The target is a bacterial 4-hydroxybenzoyl-CoA thioesterase.

Target sequence: MFKINMQVRDYECDLQGIVNNAVYMNYLEHARHEFLLDNNVNFVELSQQGIDLVVVKAEIEFKKSLKPADKFYVTILAKLDGRVRMKFIQNIFLEDGTLIVSATITGVVTKNGRPIKPNLGFL

Starting nanobody, numbered sequentially along the chain: QVQLQESGGGLVQAGGSLRLSCAASGSLSDFYWLGWYRQAPGKQRELVAVIHEDVTDYADSVKGRFTISRDNAKNTVYLQMDSLRPEDTAVYYCNAIGRLPNADQYWGQGTQVTVSS

In silico complex, binder last:
């Protein structure tokens, strides 16, 4: 199962001492990047060939806040969604399994800006 | 409010098998995430297996030995545990997370699994 352990950094928190909602998108994106690398998907090489993964929809529910130094992990399940879309089912948990964020991220693989069928090897 | 109730735990010798069941008080179709966690003494809860629609995945420590499944007609999630090892000894918890925008998390009470050497 793909899972990445992370820890809140002090600069990710606002003046009230909690992680800003926009920062959770960065955690989710970092996890997707590492997931794709773990599946031998090299974005630098693909982008040089005109192949990009473009996020077209993000559905996110914020259940609880993270605080400075909190340790958490992000999980990813990936699946096809029709012919050209793929979904990333991503959850953020504290180490004890407490749900922090639930998310579904929808992406499209493009070749020179045109949607193509994903051929990434892990779906 | 959804309730989850585990059963099927017990004492088993190493190399043995157990099947855990988790009965939900509502429809399994209301959940986007159905999973099993376990907690050994002095450790954090560990994600063991998950099922999302037709997609299943497992912790590396249990791949090839454990199988998650569900029966939507019985509103029940299963964990088949084969080739059990002493390190699998833990309390096993059923977990469910609702579909967006109601992604609430639910836990069962836990069932003890003890694997003797």

All structures and binding outcomes here are computed predictions, and none has been measured.

The starting nanobody is our incumbent, the best design so far. Its W33, in CDR1, rests on target T75, N91 and F93, and its L100, in CDR3, on target E59, E61 and S102. For predicted binding, is the W33→L/L100→F mutant an upgrade or a downgrade?

Result: A downgrade. L33 only grazes target L77 and N91, while F100 spreads across target E59, I60, E61, S102 and A103. Losing tryptophan's broad ring probably costs more than phenylalanine returns, though the edits are not tested separately.

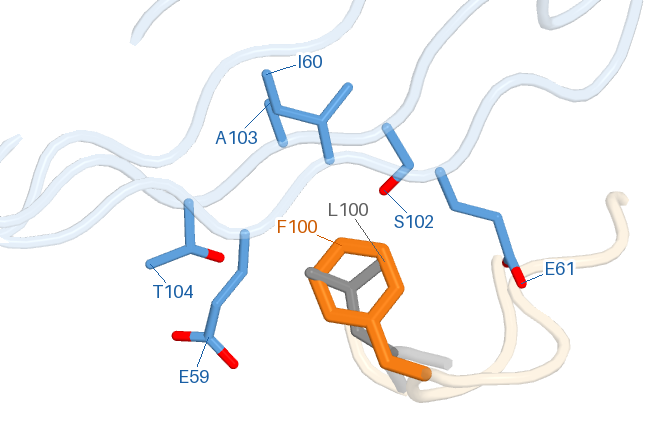
L100→F beside target E59, E61 and S102, with the old side chain gray, the new one orange and the target's residues blue. These views use one predicted model apiece and draw its polar contacts as dashes; only those that persist from model to model count as bonds in the text.

Binder N102, in CDR3, makes a backbone hydrogen bond to target E61. With N102→P, is predicted binding tightened or loosened?

Result: Loosened, by the look of it. P102 merely brushes target E61 and K63, and binder L100 slips off target E59 and E61. Proline has no backbone NH to donate, which likely explains the lost bond.

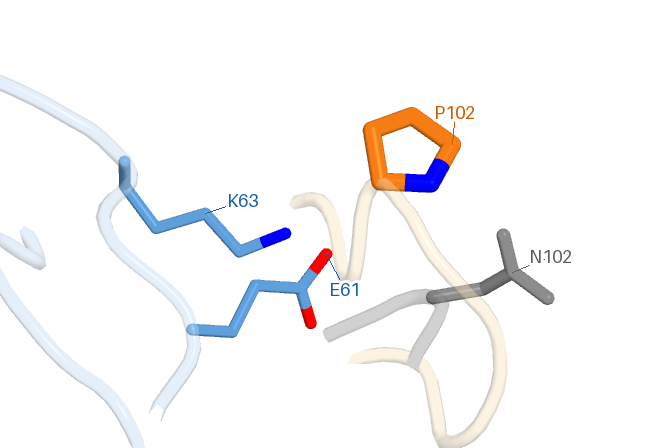
N102→P with target E61 and K63.

Further along CDR3, the backbone of binder A103 bonds to target E61, while binder Q105 lies against target L99 and hydrogen-bonds to the backbone of target G97 and L99. Judge the A103→I/Q105→G mutant: does modelled binding drop?

Result: Yes, it drops steeply, and no reliable binding arrangement emerges. Glycine cannot make glutamine's side-chain bonds, and isoleucine may crowd the loop. Either could be responsible.

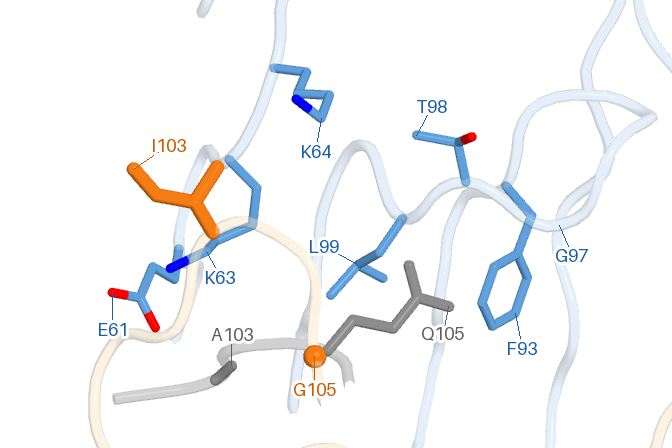
A103→I/Q105→G laid onto the incumbent's pose, near target E61, K63, G97 and L99.

Binder I97, at the base of CDR3, sits against target F93 and L99. Would I97→V be a gain or a loss for predicted binding?

Result: A large loss, with no dependable placement on the target. Valine is just one carbon smaller, so this hydrophobic patch seems to need isoleucine's full reach.

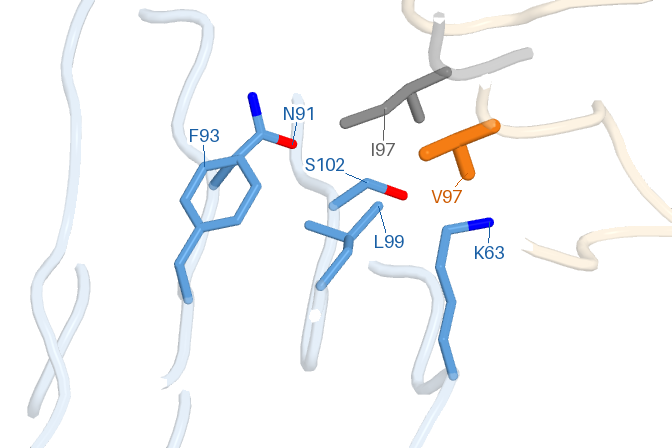
I97→V with target F93, L99 and nearby residues.

Binder I97 and Q105 both touch target L99, the first also meeting target F93 and the second bonding to the target's backbone. Would you classify I97→P/Q105→L as affinity-enhancing, affinity-reducing or neutral in the model?

Result: Strongly affinity-reducing, again without a trustworthy pose. Proline may distort the loop's base, and leucine offers no side-chain hydrogen bonds. We cannot divide the blame between them.

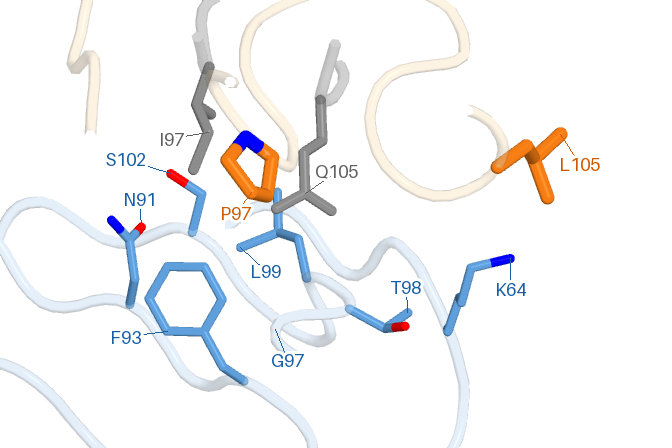
I97→P/Q105→L laid onto the incumbent's pose, near target F93, G97 and L99.

Binder E53, in CDR2, forms a salt bridge with target K79, and binder L100 covers target E59, E61 and S102. For predicted binding, is E53→Q/L100→E an upgrade or a downgrade?

Result: A downgrade. Q53 lies against target L77 and I89 without the salt bridge, E100 finds no stable partner, and binder A103 loses its bond to target E61. A negative charge beside two target glutamates is plausibly repelled, although the lost bridge may also contribute.

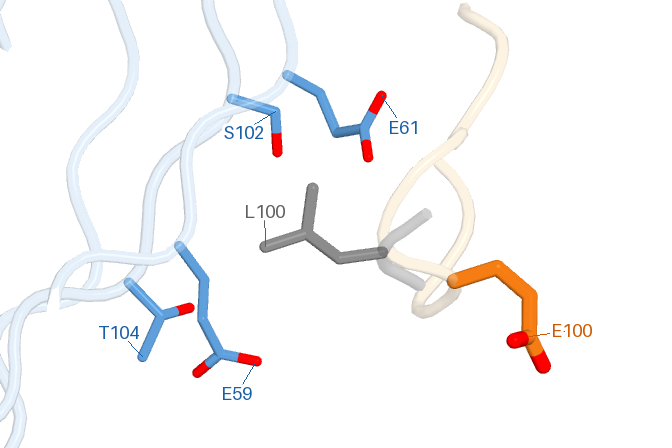
L100→E with target E59, E61, S102 and T104.

Binder P101, in CDR3, makes only glancing contact with target E61. With P101→G, is predicted binding tightened or loosened?

Result: Tightened, by the look of it, and this mutant becomes the incumbent. G101 adds a backbone hydrogen bond to target E61. Glycine supplies the NH that proline lacks, and its flexibility may help aim it. Binder L100 shifts from target E61 toward T104, and binder D57 gives up its bond to target M1.

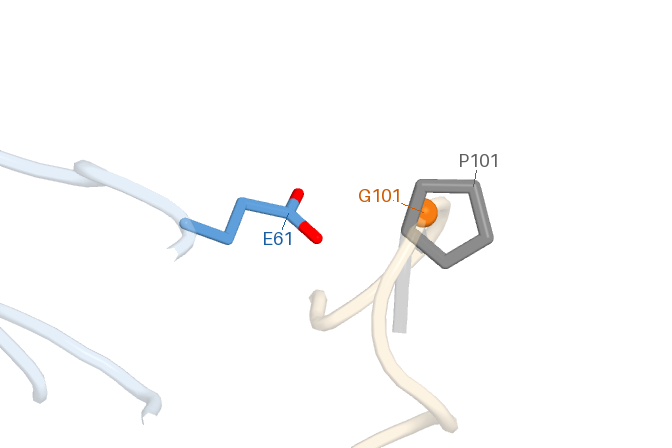
P101→G with target E61.

Binder H52, in CDR2, leans on target I89, and binder L100 now touches target E59, S102, A103 and T104. Judge H52→L/L100→I: does modelled binding drop?

Result: No, it climbs, and both edits join P101→G in the incumbent. L52 settles against target M1 and L77, and I100 against target E59, E61, S102 and A103. Binder framework residues Y37 and R45 engage target G97 and D96, respectively, while binder E53 loses its salt bridge. Leucine plausibly suits its greasy neighbours better than histidine would, but the credit belongs to the pair.

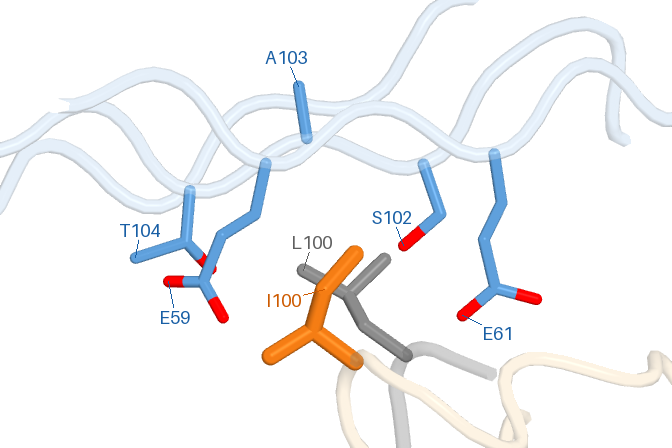
L100→I with target E59, E61, S102, A103 and T104.

Binder L52 rests on target M1 and L77, and binder G101 bonds through its backbone to target E61. Would L52→M/G101→I be a gain or a loss for predicted binding?

Result: A heavy loss, and the nanobody shifts position. M52 touches target M1 and I89, while I101 loses the bond and only skims target F62 and K63. A bulky, branched residue may be unable to adopt glycine's shape here, though methionine's share is unknown.

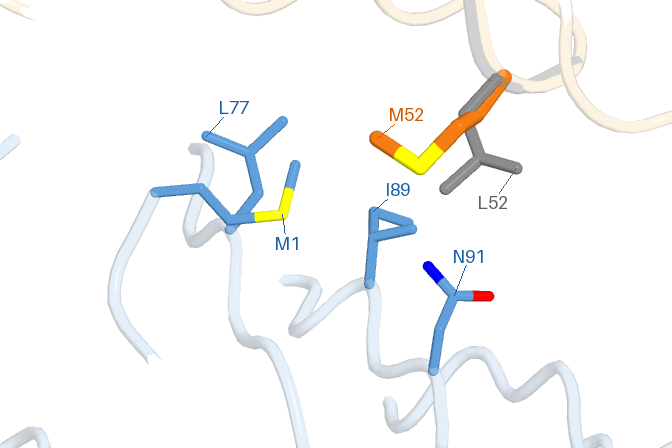
L52→M with the old binder laid onto the new pose, near target M1, L77, I89 and N91.

Binder N102 still holds target E61 through its backbone. Would you classify N102→K as affinity-enhancing, affinity-reducing or neutral in the model?

Result: Neutral, so the incumbent stays. K102 keeps the same bond, and its charge brings no new salt bridge. Taken with the proline mutant, this suggests that the backbone matters more here than the side chain.

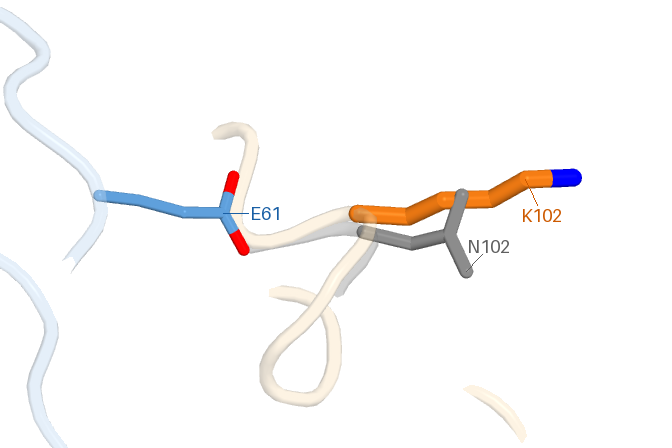
N102→K with target E61.

Binder W33 now lies against target M1 and F93, and binder I100 against target E59, E61, S102 and A103. For predicted binding, is W33→K/I100→Q an upgrade or a downgrade?

Result: A severe downgrade, with no convincing pose. Two hydrophobic side chains become flexible polar ones, which probably weakens the packing at both sites.

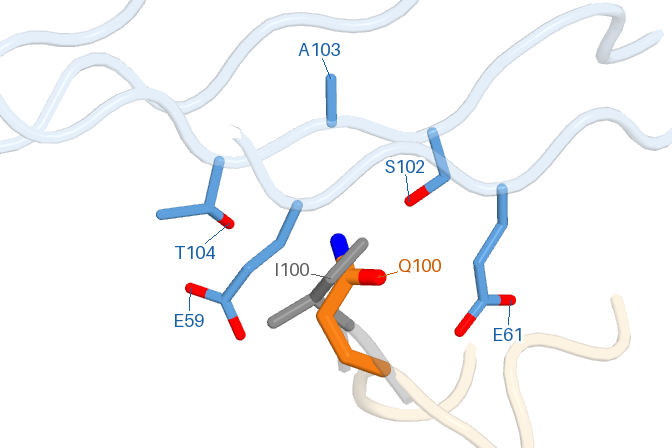
I100→Q with target E59, E61, S102, A103 and T104.

Binder I100 spans the target strands carrying E59 and S102, and binder D104, also in CDR3, forms a salt bridge with target K63. With I100→T/D104→E, is predicted binding tightened or loosened?

Result: Greatly loosened, by the look of it, and the pose moves. T100 makes a backbone hydrogen bond to target K63, while E104 holds no lasting contact. Keeping the charge does not keep the bridge, perhaps because glutamate is too long, or because threonine lets the loop slide.

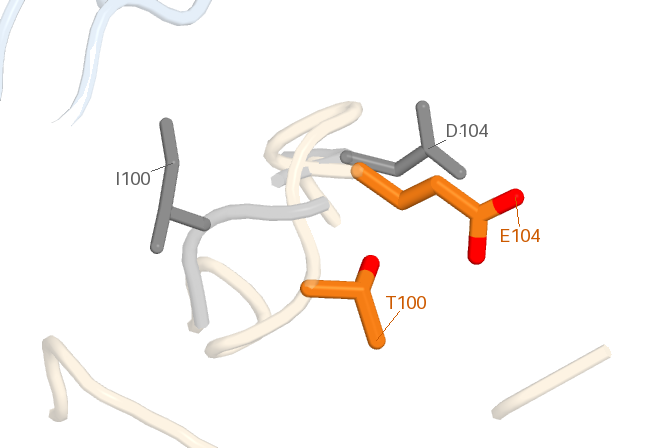
I100→T/D104→E with the old binder laid onto the new pose and no target residue close enough to draw.

Binder A103 has a small side chain and a backbone bond to target E61. Judge A103→Y: does modelled binding drop?

Result: Yes, it drops sharply. Y103 presses on target E61 and S102, and its backbone bonds to target K63 instead. Binder I100 comes away from target E59, E61 and S102. The ring apparently makes room for itself by displacing the loop.

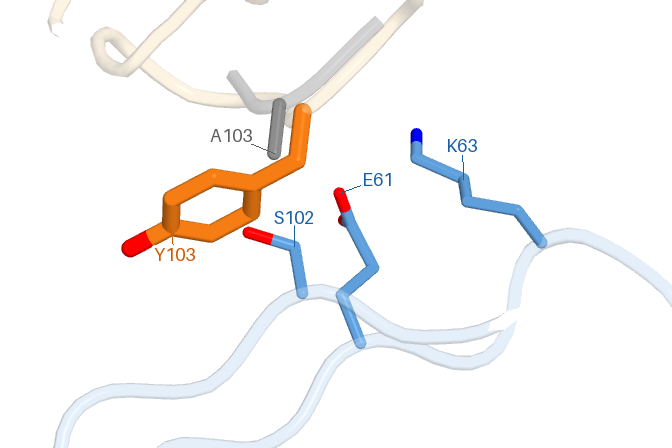
A103→Y with target E61, K63 and S102.

Binder I97 contacts target F93 and L99, and the backbone of binder G101 bonds to target E61. Would I97→V/G101→A be a gain or a loss for predicted binding?

Result: A large loss. A101 preserves the bond, but V97 loses target F93 and scarcely reaches L99. Valine is the likelier cause, since it was very damaging alone in the starting design.

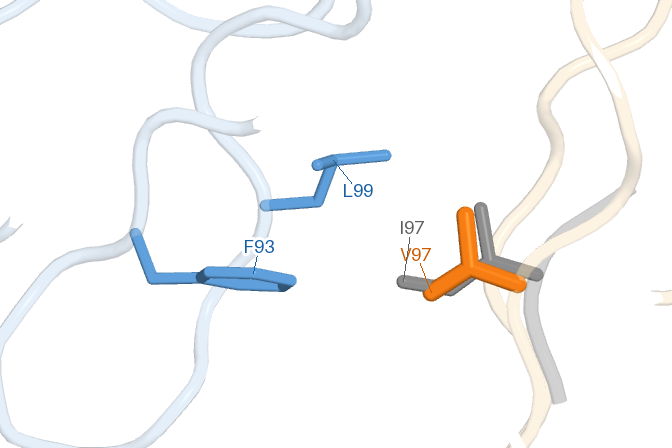
I97→V with target F93 and L99.

Binder R99, in CDR3, only brushes target E61. Would you classify R99→N as affinity-enhancing, affinity-reducing or neutral in the model?

Result: Affinity-reducing. N99 makes the same faint contact, binder I100 loses target A103, and binder E53 and D54 gain salt bridges to target K79. These contacts do not explain the decline. Arginine's charge may help at a distance near the target's glutamates.

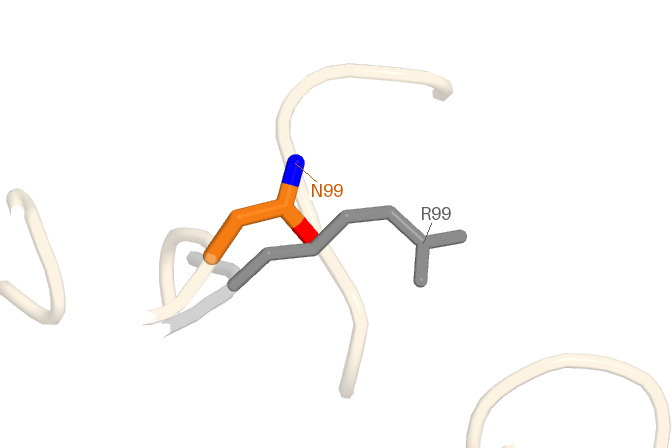
R99→N, with no target residue close enough to draw.

Binder L52 sits against target M1 and L77, while binder A103 bonds to target E61. For predicted binding, is L52→W/A103→Y an upgrade or a downgrade?

Result: A major downgrade. W52 reaches target L77, A78, K79, K87 and I89, and Y103 lies on target E61 and S102 without the backbone bond. The binder's framework also lets go of target D96 and G97. Tyrosine was very costly alone, so it may account for the fall, and tryptophan's wider footprint does not rescue it.

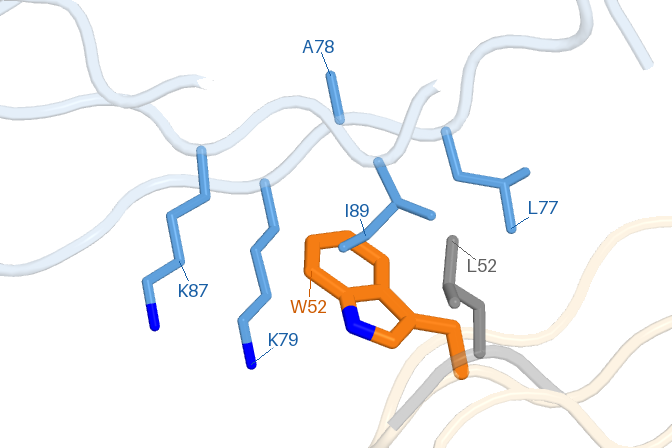
L52→W with the old binder laid onto the new pose, near target L77, A78, K79, K87 and I89.

Binder Y32, in CDR1, touches target I89 and N91 and hydrogen-bonds to the latter. With Y32→Q, is predicted binding tightened or loosened?

Result: Tightened, by the look of it, giving a new incumbent. Q32 hydrogen-bonds to both target N91 and S102. Binder E53 regains its salt bridge to target K79 and takes up contact with I89, while binder V55 meets target L77. A slim amide that both donates and accepts hydrogen bonds probably suits this polar spot better than a ring.

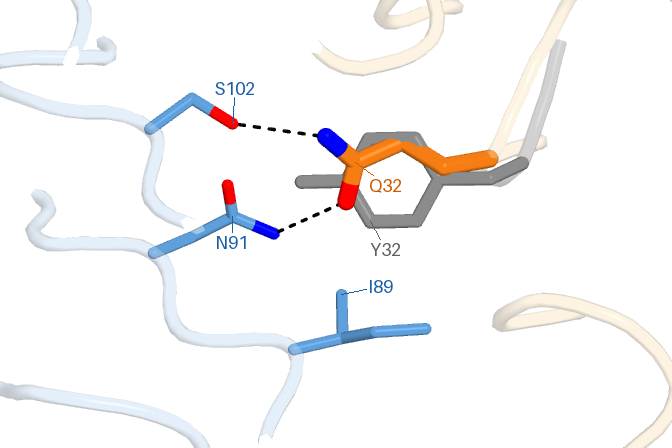
Y32→Q with target I89, N91 and S102.

The best design overall is therefore Y32→Q/H52→L/L100→I/P101→G, which has a confidently modelled interface and is predicted to bind far better than the start.

Final sequence: QVQLQESGGGLVQAGGSLRLSCAASGSLSDFQWLGWYRQAPGKQRELVAVILEDVTDYADSVKGRFTISRDNAKNTVYLQMDSLRPEDTAVYYCNAIGRIGNADQYWGQGTQVTVSS

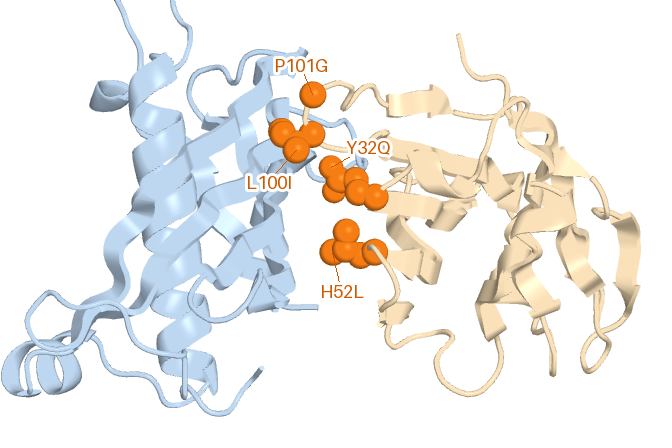
The whole final complex, with the target pale blue, the binder pale orange and the side chains that differ from the start as orange spheres.

So what does this target want from a binder? The predictions favor a CDR3 whose backbone bonds to target E61 from binder positions 101 to 103. That means glycine at 101, asparagine or lysine at 102, and a small alanine at 103. They also favor isoleucine at binder 97 against target F93 and L99, glutamine at binder 32 against target N91 and S102, and arginine at binder 99.

On evidence from paired edits, they favor hydrophobic W33, L52 and I100 in the binder, along with its D104 facing target K63 and its Q105 facing the backbone of target G97 and L99. In the binder, they argue against proline at 101 or 102, bulk at 103, a shorter side chain at 97 and, less certainly, polar or acidic residues at 100.